# A minibinder against the transcriptional regulator, effector binding domain protein

Target sequence: MRGKLRKHDQAQFAQSGGTGEELMTLKPPTLLDYDRRIARVLEWLAANPDREPSLEALAEVAAFSPCHFHRIYRALTGETPAATLARMRLQRAAAELLRTEQPMERVARQAGYGSVAAFTRAFRAAHGVPPASYRRQGGISRLRPTTATEMTMFDVTLSDMPPLRLAVTRHTGPYMEIGRAFERMEPWGKARGLLGPETRFFGLYYDDPHSVPAAQLRADAGFTLASDATVEGEDPRLLELPATQTASIVFKGPYAELEQAYDWLYRQWLPQSGREPAALPAMEEYLNDCRALPPSEWLTRIIVPLKEAA

Starting binder: MTIEEFVEEFSRFNFDYIRRLRESPYFRRLSPVEKRRELRRLLIDFRFSLGPEARGLSFFEIFQEILERYEDLF

In silico complex, binder last:
Amino acid sequence: MRGKLRKHDQAQFAQSGGTGEELMTLKPPTLLDYDRRIARVLEWLAANPDREPSLEALAEVAAFSPCHFHRIYRALTGETPAATLARMRLQRAAAELLRTEQPMERVARQAGYGSVAAFTRAFRAAHGVPPASYRRQGGISRLRPTTATEMTMFDVTLSDMPPLRLAVTRHTGPYMEIGRAFERMEPWGKARGLLGPETRFFGLYYDDPHSVPAAQLRADAGFTLASDATVEGEDPRLLELPATQTASIVFKGPYAELEQAYDWLYRQWLPQSGREPAALPAMEEYLNDCRALPPSEWLTRIIVPLKEAA
Amino acid sequence: MTIEEFVEEFSRFNFDYIRRLRESPYFRRLSPVEKRRELRRLLIDFRFSLGPEARGLSFFEIFQEILERYEDLF
Repeated sequence: MRGKLRKHDQAQFAQSGGTGEELMTLKPPTLLDYDRRIARVLEWLAANPDREPSLEALAEVAAFSPCHFHRIYRALTGETPAATLARMRLQRAAAELLRTEQPMERVARQAGYGSVAAFTRAFRAAHGVPPASYRRQGGISRLRPTTATEMTMFDVTLSDMPPLRLAVTRHTGPYMEIGRAFERMEPWGKARGLLGPETRFFGLYYDDPHSVPAAQLRADAGFTLASDATVEGEDPRLLELPATQTASIVFKGPYAELEQAYDWLYRQWLPQSGREPAALPAMEEYLNDCRALPPSEWLTRIIVPLKEAA
Repeated sequence: MTIEEFVEEFSRFNFDYIRRLRESPYFRRLSPVEKRRELRRLLIDFRFSLGPEARGLSFFEIFQEILERYEDLF
């Protein structure tokens, strides 16, 4: 599991923020900029209703890093791009049902469904009635807004992370299973004299679990190296991370609950921060030894690398 | 249609729903980003219900007009 770490007091990140008077006076309105970028995606979807775009393609349209685009999109729209496209197609089908007498098979096909049965289920879910009834009744379309839920607030730390040298092994598969990679890395590092009281343990997460099938999720698991240590080979391998500014949250609790801190960071903090994620993965630092503690006491630092402030 | 005409029709279509949002305790607790999200979802749904009539209208410009129109929600 991710929590196979020895010591929580080995955290080494600098705590000084990257903000100064000049940086604060030059910070642009983040919400306005994010609104523009999301609008580009919506306009693209509207212009390309019959296309099945990849998240990478939509991230390019929005000029966001692919590592972060899906979370940003969900934070600002409340749904996935696929869900937006599906709703768009169903709204156009609803209009078609009222304007024309086209056969239901054709309406379903034009909405992107392979059968009338599939279309009927989706249409009923979205509009509360089957499409045939909707057409017959002259259509009262009631769109169902997403309900909001209360959120836990978190303290965000802005800091400058120094360059890191890590020994890592690749984990492919469900992120909750990354502990197997740490179980391999710890004895490997111990046998080579690479572990000490200063050693810090990291997971690097390259994919969003909400957008990538669990079997294909990519992560790296590993630990920090002393400045003179080397790692030869392809697995485990040396990974060098540049100095970067970061936003971080220290989360206390089970690893299964980390997602609430990620959701809050992307939904609440990031759009109002004046900052944008860098093209580096989200990272987790494991601050204490999960083998020695109950899950309620586990400490994880969630780290999102940031582009330099303009 | 013009952006002004769109926003007027949007407002008529969503009048009762937006009135409910003004009165809602759960909506009052939302952050500005979450409140923008609710308005954006209404915009998306209304825009796509119109089809070709709204072709060529900028989502960004409409959204900014909607945010200005409903500034009291924030």

All structures and outcomes here were computed, and none was checked by experiment.

## Helix 3 and its flanking segments

Step 1, L30F+D45W+F60S, was predicted to impair binding severely. In the starting binder, L30 had touched target A148, D45 had formed a salt bridge with target R87, and F60 had covered target L32, D35 and R36. The variant could not be placed reliably, so the loss of that charge pair and aromatic cover was only a plausible cause.

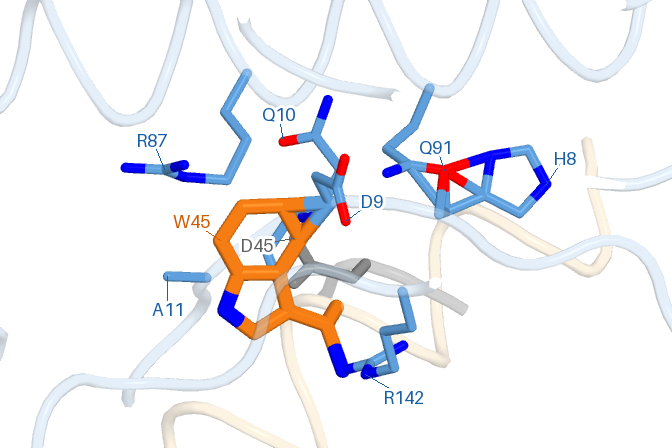
D45W is shown near target R87, Q91 and R142, with the old side chain gray, the new one orange and target residues blue. Each close-up shows one of several predicted models, with close polar atoms joined by dashes; the description keeps to bonds found in a majority of the models.

Step 2, Y17P+V33F, underperformed the incumbent, still the starting design, in silico. On helix 3, V33 had rested against target P271 and Q272; phenylalanine kept P271 and reached target A75, L76 and R267. Y17 had only grazed the target, but proline may have disrupted helix 1, since it cannot donate a backbone hydrogen bond.

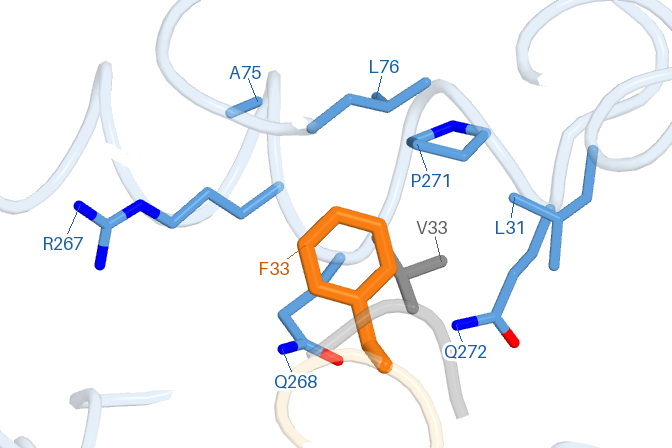
V33F is shown with target A75, L76, R267, P271 and Q272.

## Where helices 3 and 4 meet the target

Step 3, R41M+F59Y+F63Y, was expected to give a much weaker binder. Methionine at 41 stayed against target T77 and reached target R144, but gave up the salt bridge to target E79. On helix 4, Y59 preserved the old contacts and Y63 added a hydrogen bond to target D35. The missing bridge was a likely cost, although burying new hydroxyls could also have contributed.

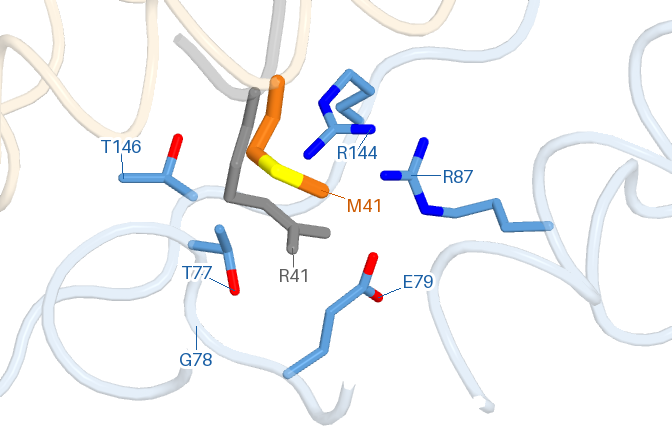
R41M is shown with target T77, E79, R87 and R144.

In step 4, R37M+F63Y+Q64A was predicted to be deleterious. Replacing R37 removed a positive charge near target R267, but also a contact with target L76. Y63 again hydrogen-bonded to target D35, while A64 lost the bond that glutamine had made there. Any relief of repulsion apparently failed to cover the losses.

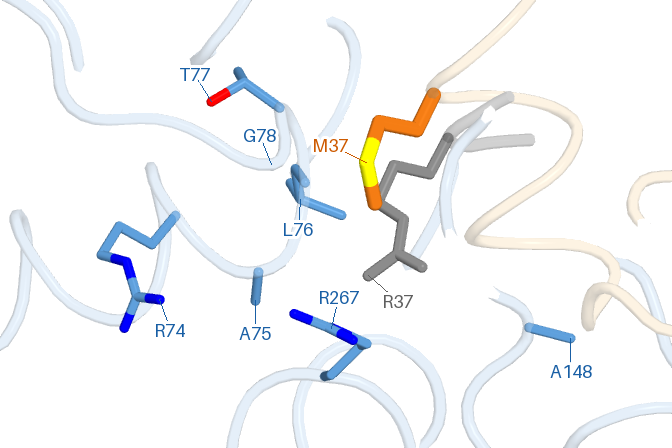
R37M is shown with target L76, T77, G78 and R267.

Step 5, F48Y+F60L+F63W, was expected to hurt. Y48 kept the ring's contacts with target A46, M88 and Q91 and added target R92, and W63 hydrogen-bonded to target D35. The smaller L60 reached target A39 but let go of target L32 and D35, which may have loosened the seating of helix 4.

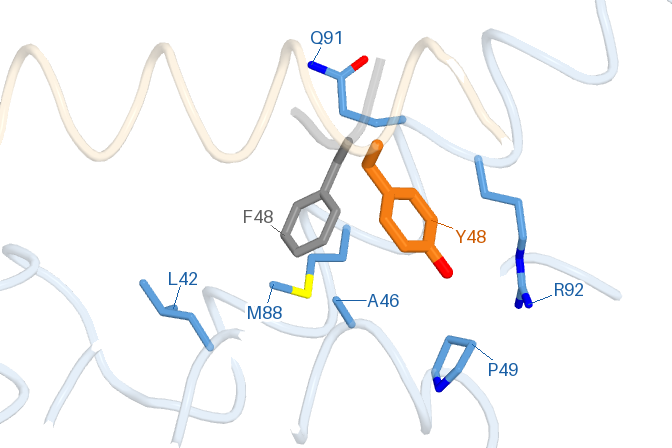
F48Y is shown with target A46, M88, Q91 and R92.

Step 6, P32Y+F48A, was predicted to improve binding greatly and became the incumbent. Y32 lay against target L31, whereas proline had only brushed target Q272. A48 lost target A46 but kept M88 and Q91, and nearby binder I44 gained target T84 and M88. Removing the bulky ring may have let helix 3 settle closer, though the two mutations were not tested apart.

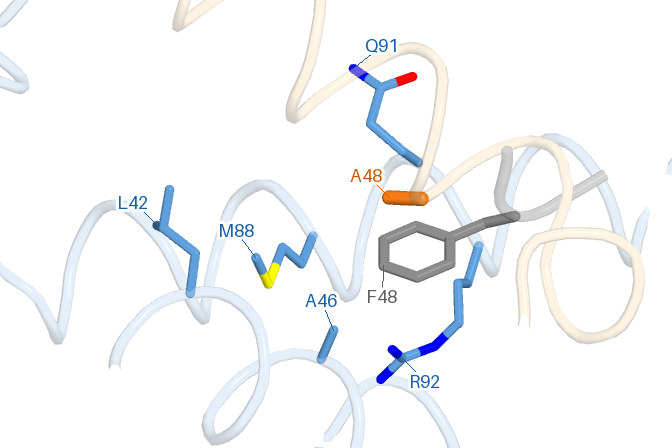
F48A is shown with target A46, M88 and Q91.

Step 7, R36V+D45W+F63R, underperformed the new incumbent by a wide margin in silico. The mutations removed the side chains that had formed salt bridges with target D35 and R87, and replaced a ring that had lain against target D35. As with the earlier D45W variant, no dependable binding geometry emerged, hinting that tryptophan was a poor substitute for this acid.

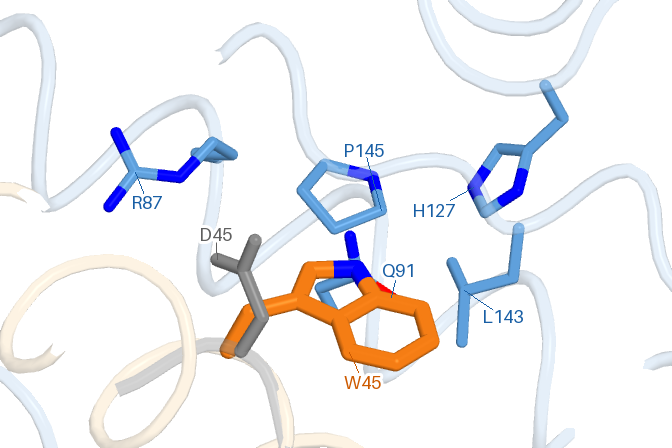
D45W, laid onto the earlier design's pose, is shown with target R87, Q91 and L143.

## The two ends of helix 3

Step 8, L21T+I44L+R47I, was predicted to impair binding. Leucine at 44 retained target L42 and M88 but lost T84, and the binder shifted. Position 21 made no lasting contact and position 47 only skimmed target A46, before and after. Isoleucine's shape may have fitted better, or the polar T21 may have unsettled the binder's own fold.

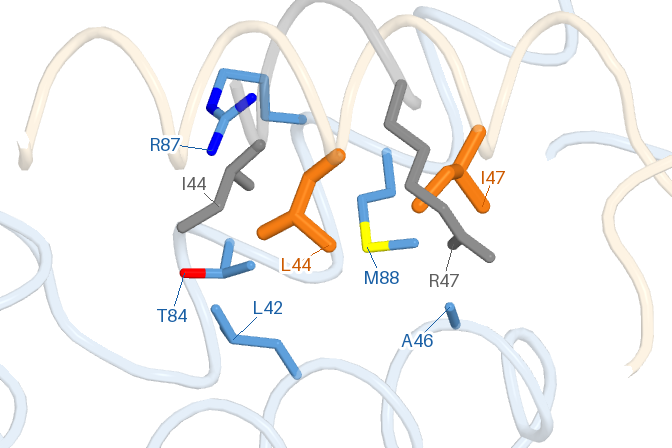
I44L and R47I are shown with target L42, A46, T84 and M88.

In step 9, Y17M+Y32R+L57V was predicted to be roughly neutral and was not kept. R32 gave up the tyrosine's contact with target L31, while M17 found target L143 and binder R47 formed a salt bridge with target E43. Position 57 stayed marginal. Gains and losses may simply have cancelled.

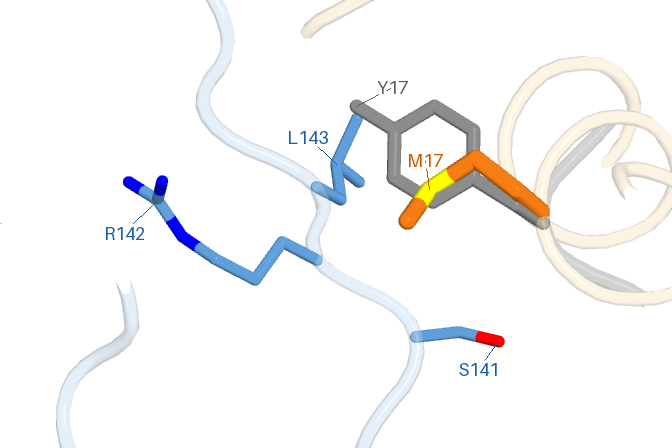
Y17M is shown near target S141, R142 and L143, with the old binder laid onto the new pose.

Step 10, V33I+R47Y+S49A, outperformed the incumbent in silico and replaced it. V33 had by then only grazed target A75, whereas the longer isoleucine reached target L31 and R267. Y47 made firm contact with target A46, and position 49 remained at the fringe. The binder shifted, and fuller nonpolar contact at both ends of the helix plausibly explained the gain.

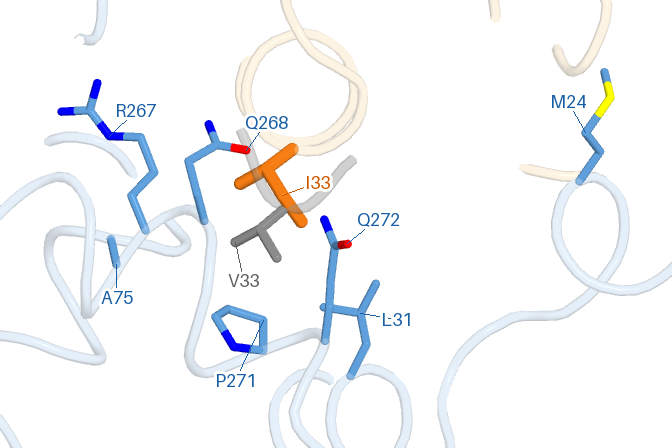
V33I is shown with target L31, A75 and R267.

Step 11, E38T+A49F, was expected to make little difference, and the incumbent stayed. F49 extended onto a nonpolar patch of target A94, A95 and L98, while T38 lost target T146. As the binder moved, Y32 left target L31 and Q64 lost its bond to target D35, perhaps offsetting the new patch.

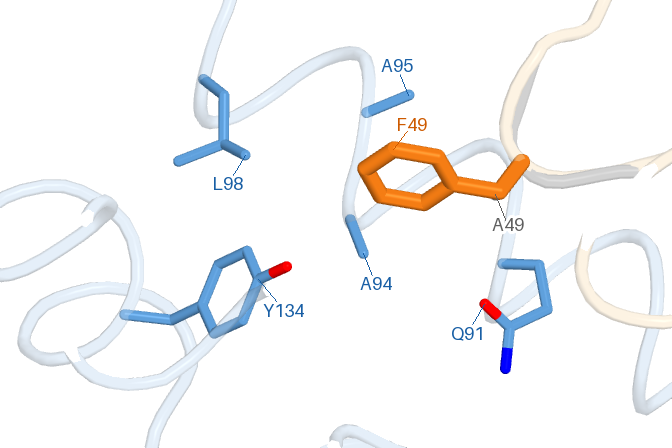
A49F is shown near target A94, A95 and L98, with the old binder laid onto the new pose.

Step 12, Y26R+L42S+A48M, was expected to yield a weaker binder. M48 reached target A46, M88 and Q91, as the original phenylalanine had. R26 lost the tyrosine's hydrogen bond to the backbone of target A148, and binder positions 17 and 42 both lost target L143. Either renewed bulk at 48 or a looser hold on that target loop could have been responsible.

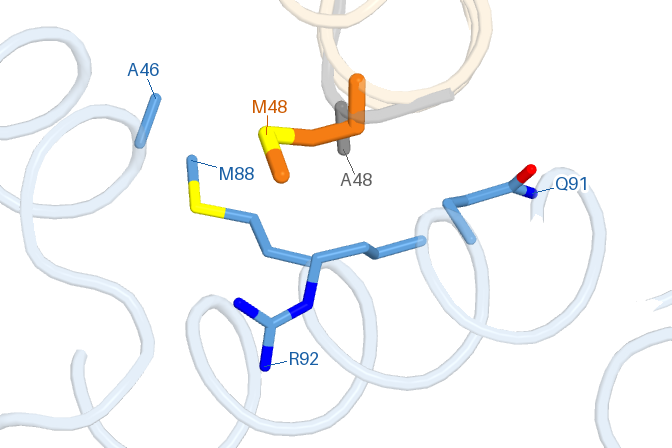
A48M is shown with target A46, M88 and Q91.

## Around target D35 and R87

Step 13, E34D+R40F+A49S, was predicted to be deleterious. R40 had both formed a salt bridge with target D35 and hydrogen-bonded to the backbone of target L76. Phenylalanine lay against target I38, L42 and T77 but could supply neither polar link. Because D34 kept the bridge to target R267 and S49 stayed peripheral, R40F was the likeliest cause.

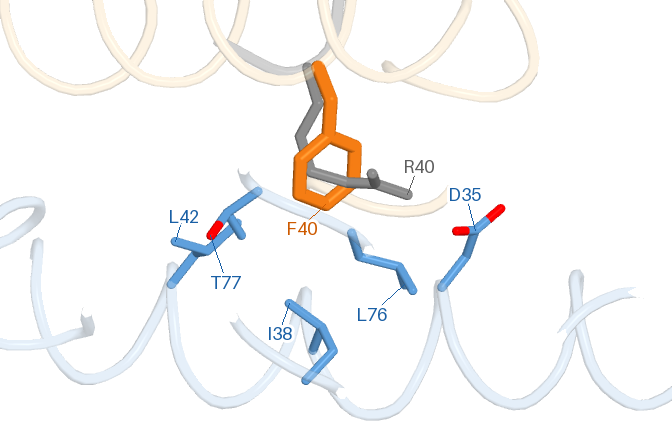
R40F is shown with target D35, I38, L42, L76 and T77.

In step 14, L30F+I44D+D45Q was expected to hurt badly. The salt bridge to target R87 passed from position 45 to D44, with Q45 making a hydrogen bond instead. However, D44 lost target L42 and T84 and sat near the like charge of target E79, probably a costly setting for an acid. The binder shifted, F30 lost target A148, and binder S31 lost its bond to target Q268.

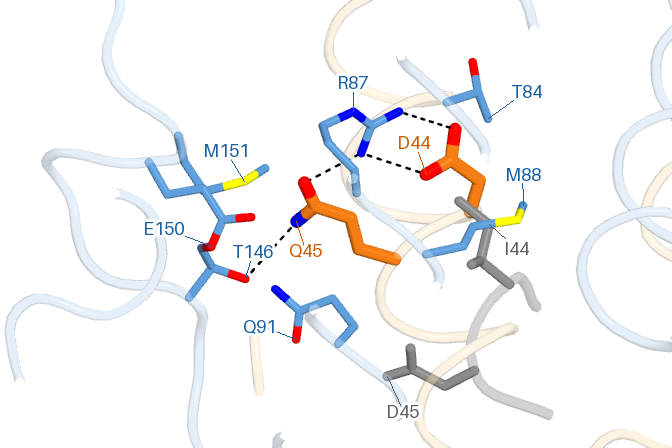
I44D and D45Q are shown with target T84, R87, M88 and Q91.

Step 15, Y32I+L67D, underperformed heavily in silico. I32 traded target L31 for M24. D67 formed a salt bridge with target K27, which leucine had hardly touched, but also lay close to the acidic target D35. Meanwhile binder R40 lost its hold on target L42 and L76, suggesting that the mutations disturbed the network around target D35.

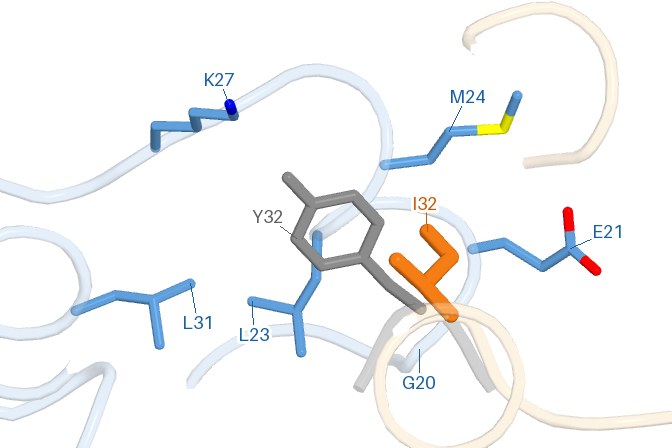
Y32I is shown with target M24, K27 and L31.

Step 16, R40T+Y47V, was predicted to impair binding sharply. The short threonine kept only target T77, losing the bridge to target D35, the backbone bond to target L76 and the contact with target L42. V47 scarcely reached target A46. Both side chains seemed too short for their sites, though their shares of the loss could not be separated.

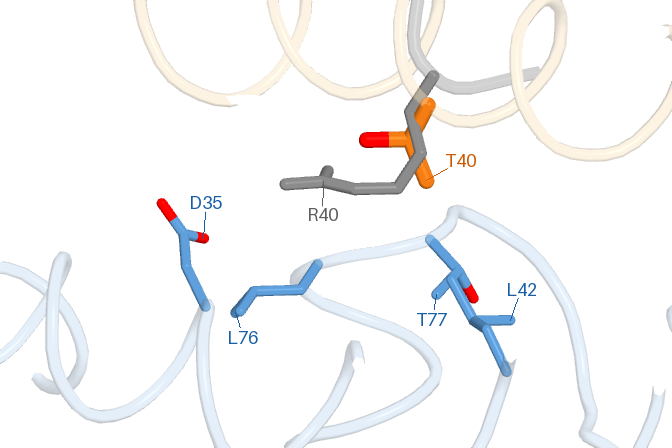
R40T is shown with target D35, L42, L76 and T77.

## The interface as a whole

The best design came from step 10 and carried P32Y+V33I+R47Y+F48A+S49A. It was expected to be a much stronger binder than the starting design, and its interface was modelled with confidence.

Final binder: MTIEEFVEEFSRFNFDYIRRLRESPYFRRLSYIEKRRELRRLLIDFYAALGPEARGLSFFEIFQEILERYEDLF

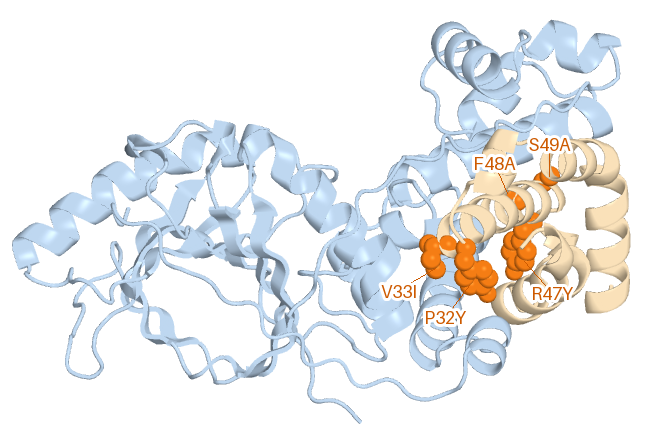
The final complex is shown with the target pale blue, the binder pale orange and the side chains that differ from the start as orange spheres.

Because mutations always came in groups, preferences at single positions remained inferences. The predictions favored a helix 3 that kept its charged anchors: R36 and R40 for target D35, R41 for target E79, D45 for target R87, and an acid at 34 for target R267. Among these, they favored isoleucine at 44 and a small residue at 48 against target M88. Toward the ends, Y32 and I33 suited target L31, and Y47 suited target A46. Binder F59, F60 and F63 supplied aromatic cover for the target helix spanning L32 to E43, while binder Y26, L30 and L42 held the target loop at L143 and A148.

The predictions disfavored variants that removed the charged anchors, placed an acid at 44 or 67 near the target's own acids, shrank F60, or put proline in helix 1. Added contacts alone were not enough: the favored designs refined nonpolar fit while leaving the existing salt bridges intact.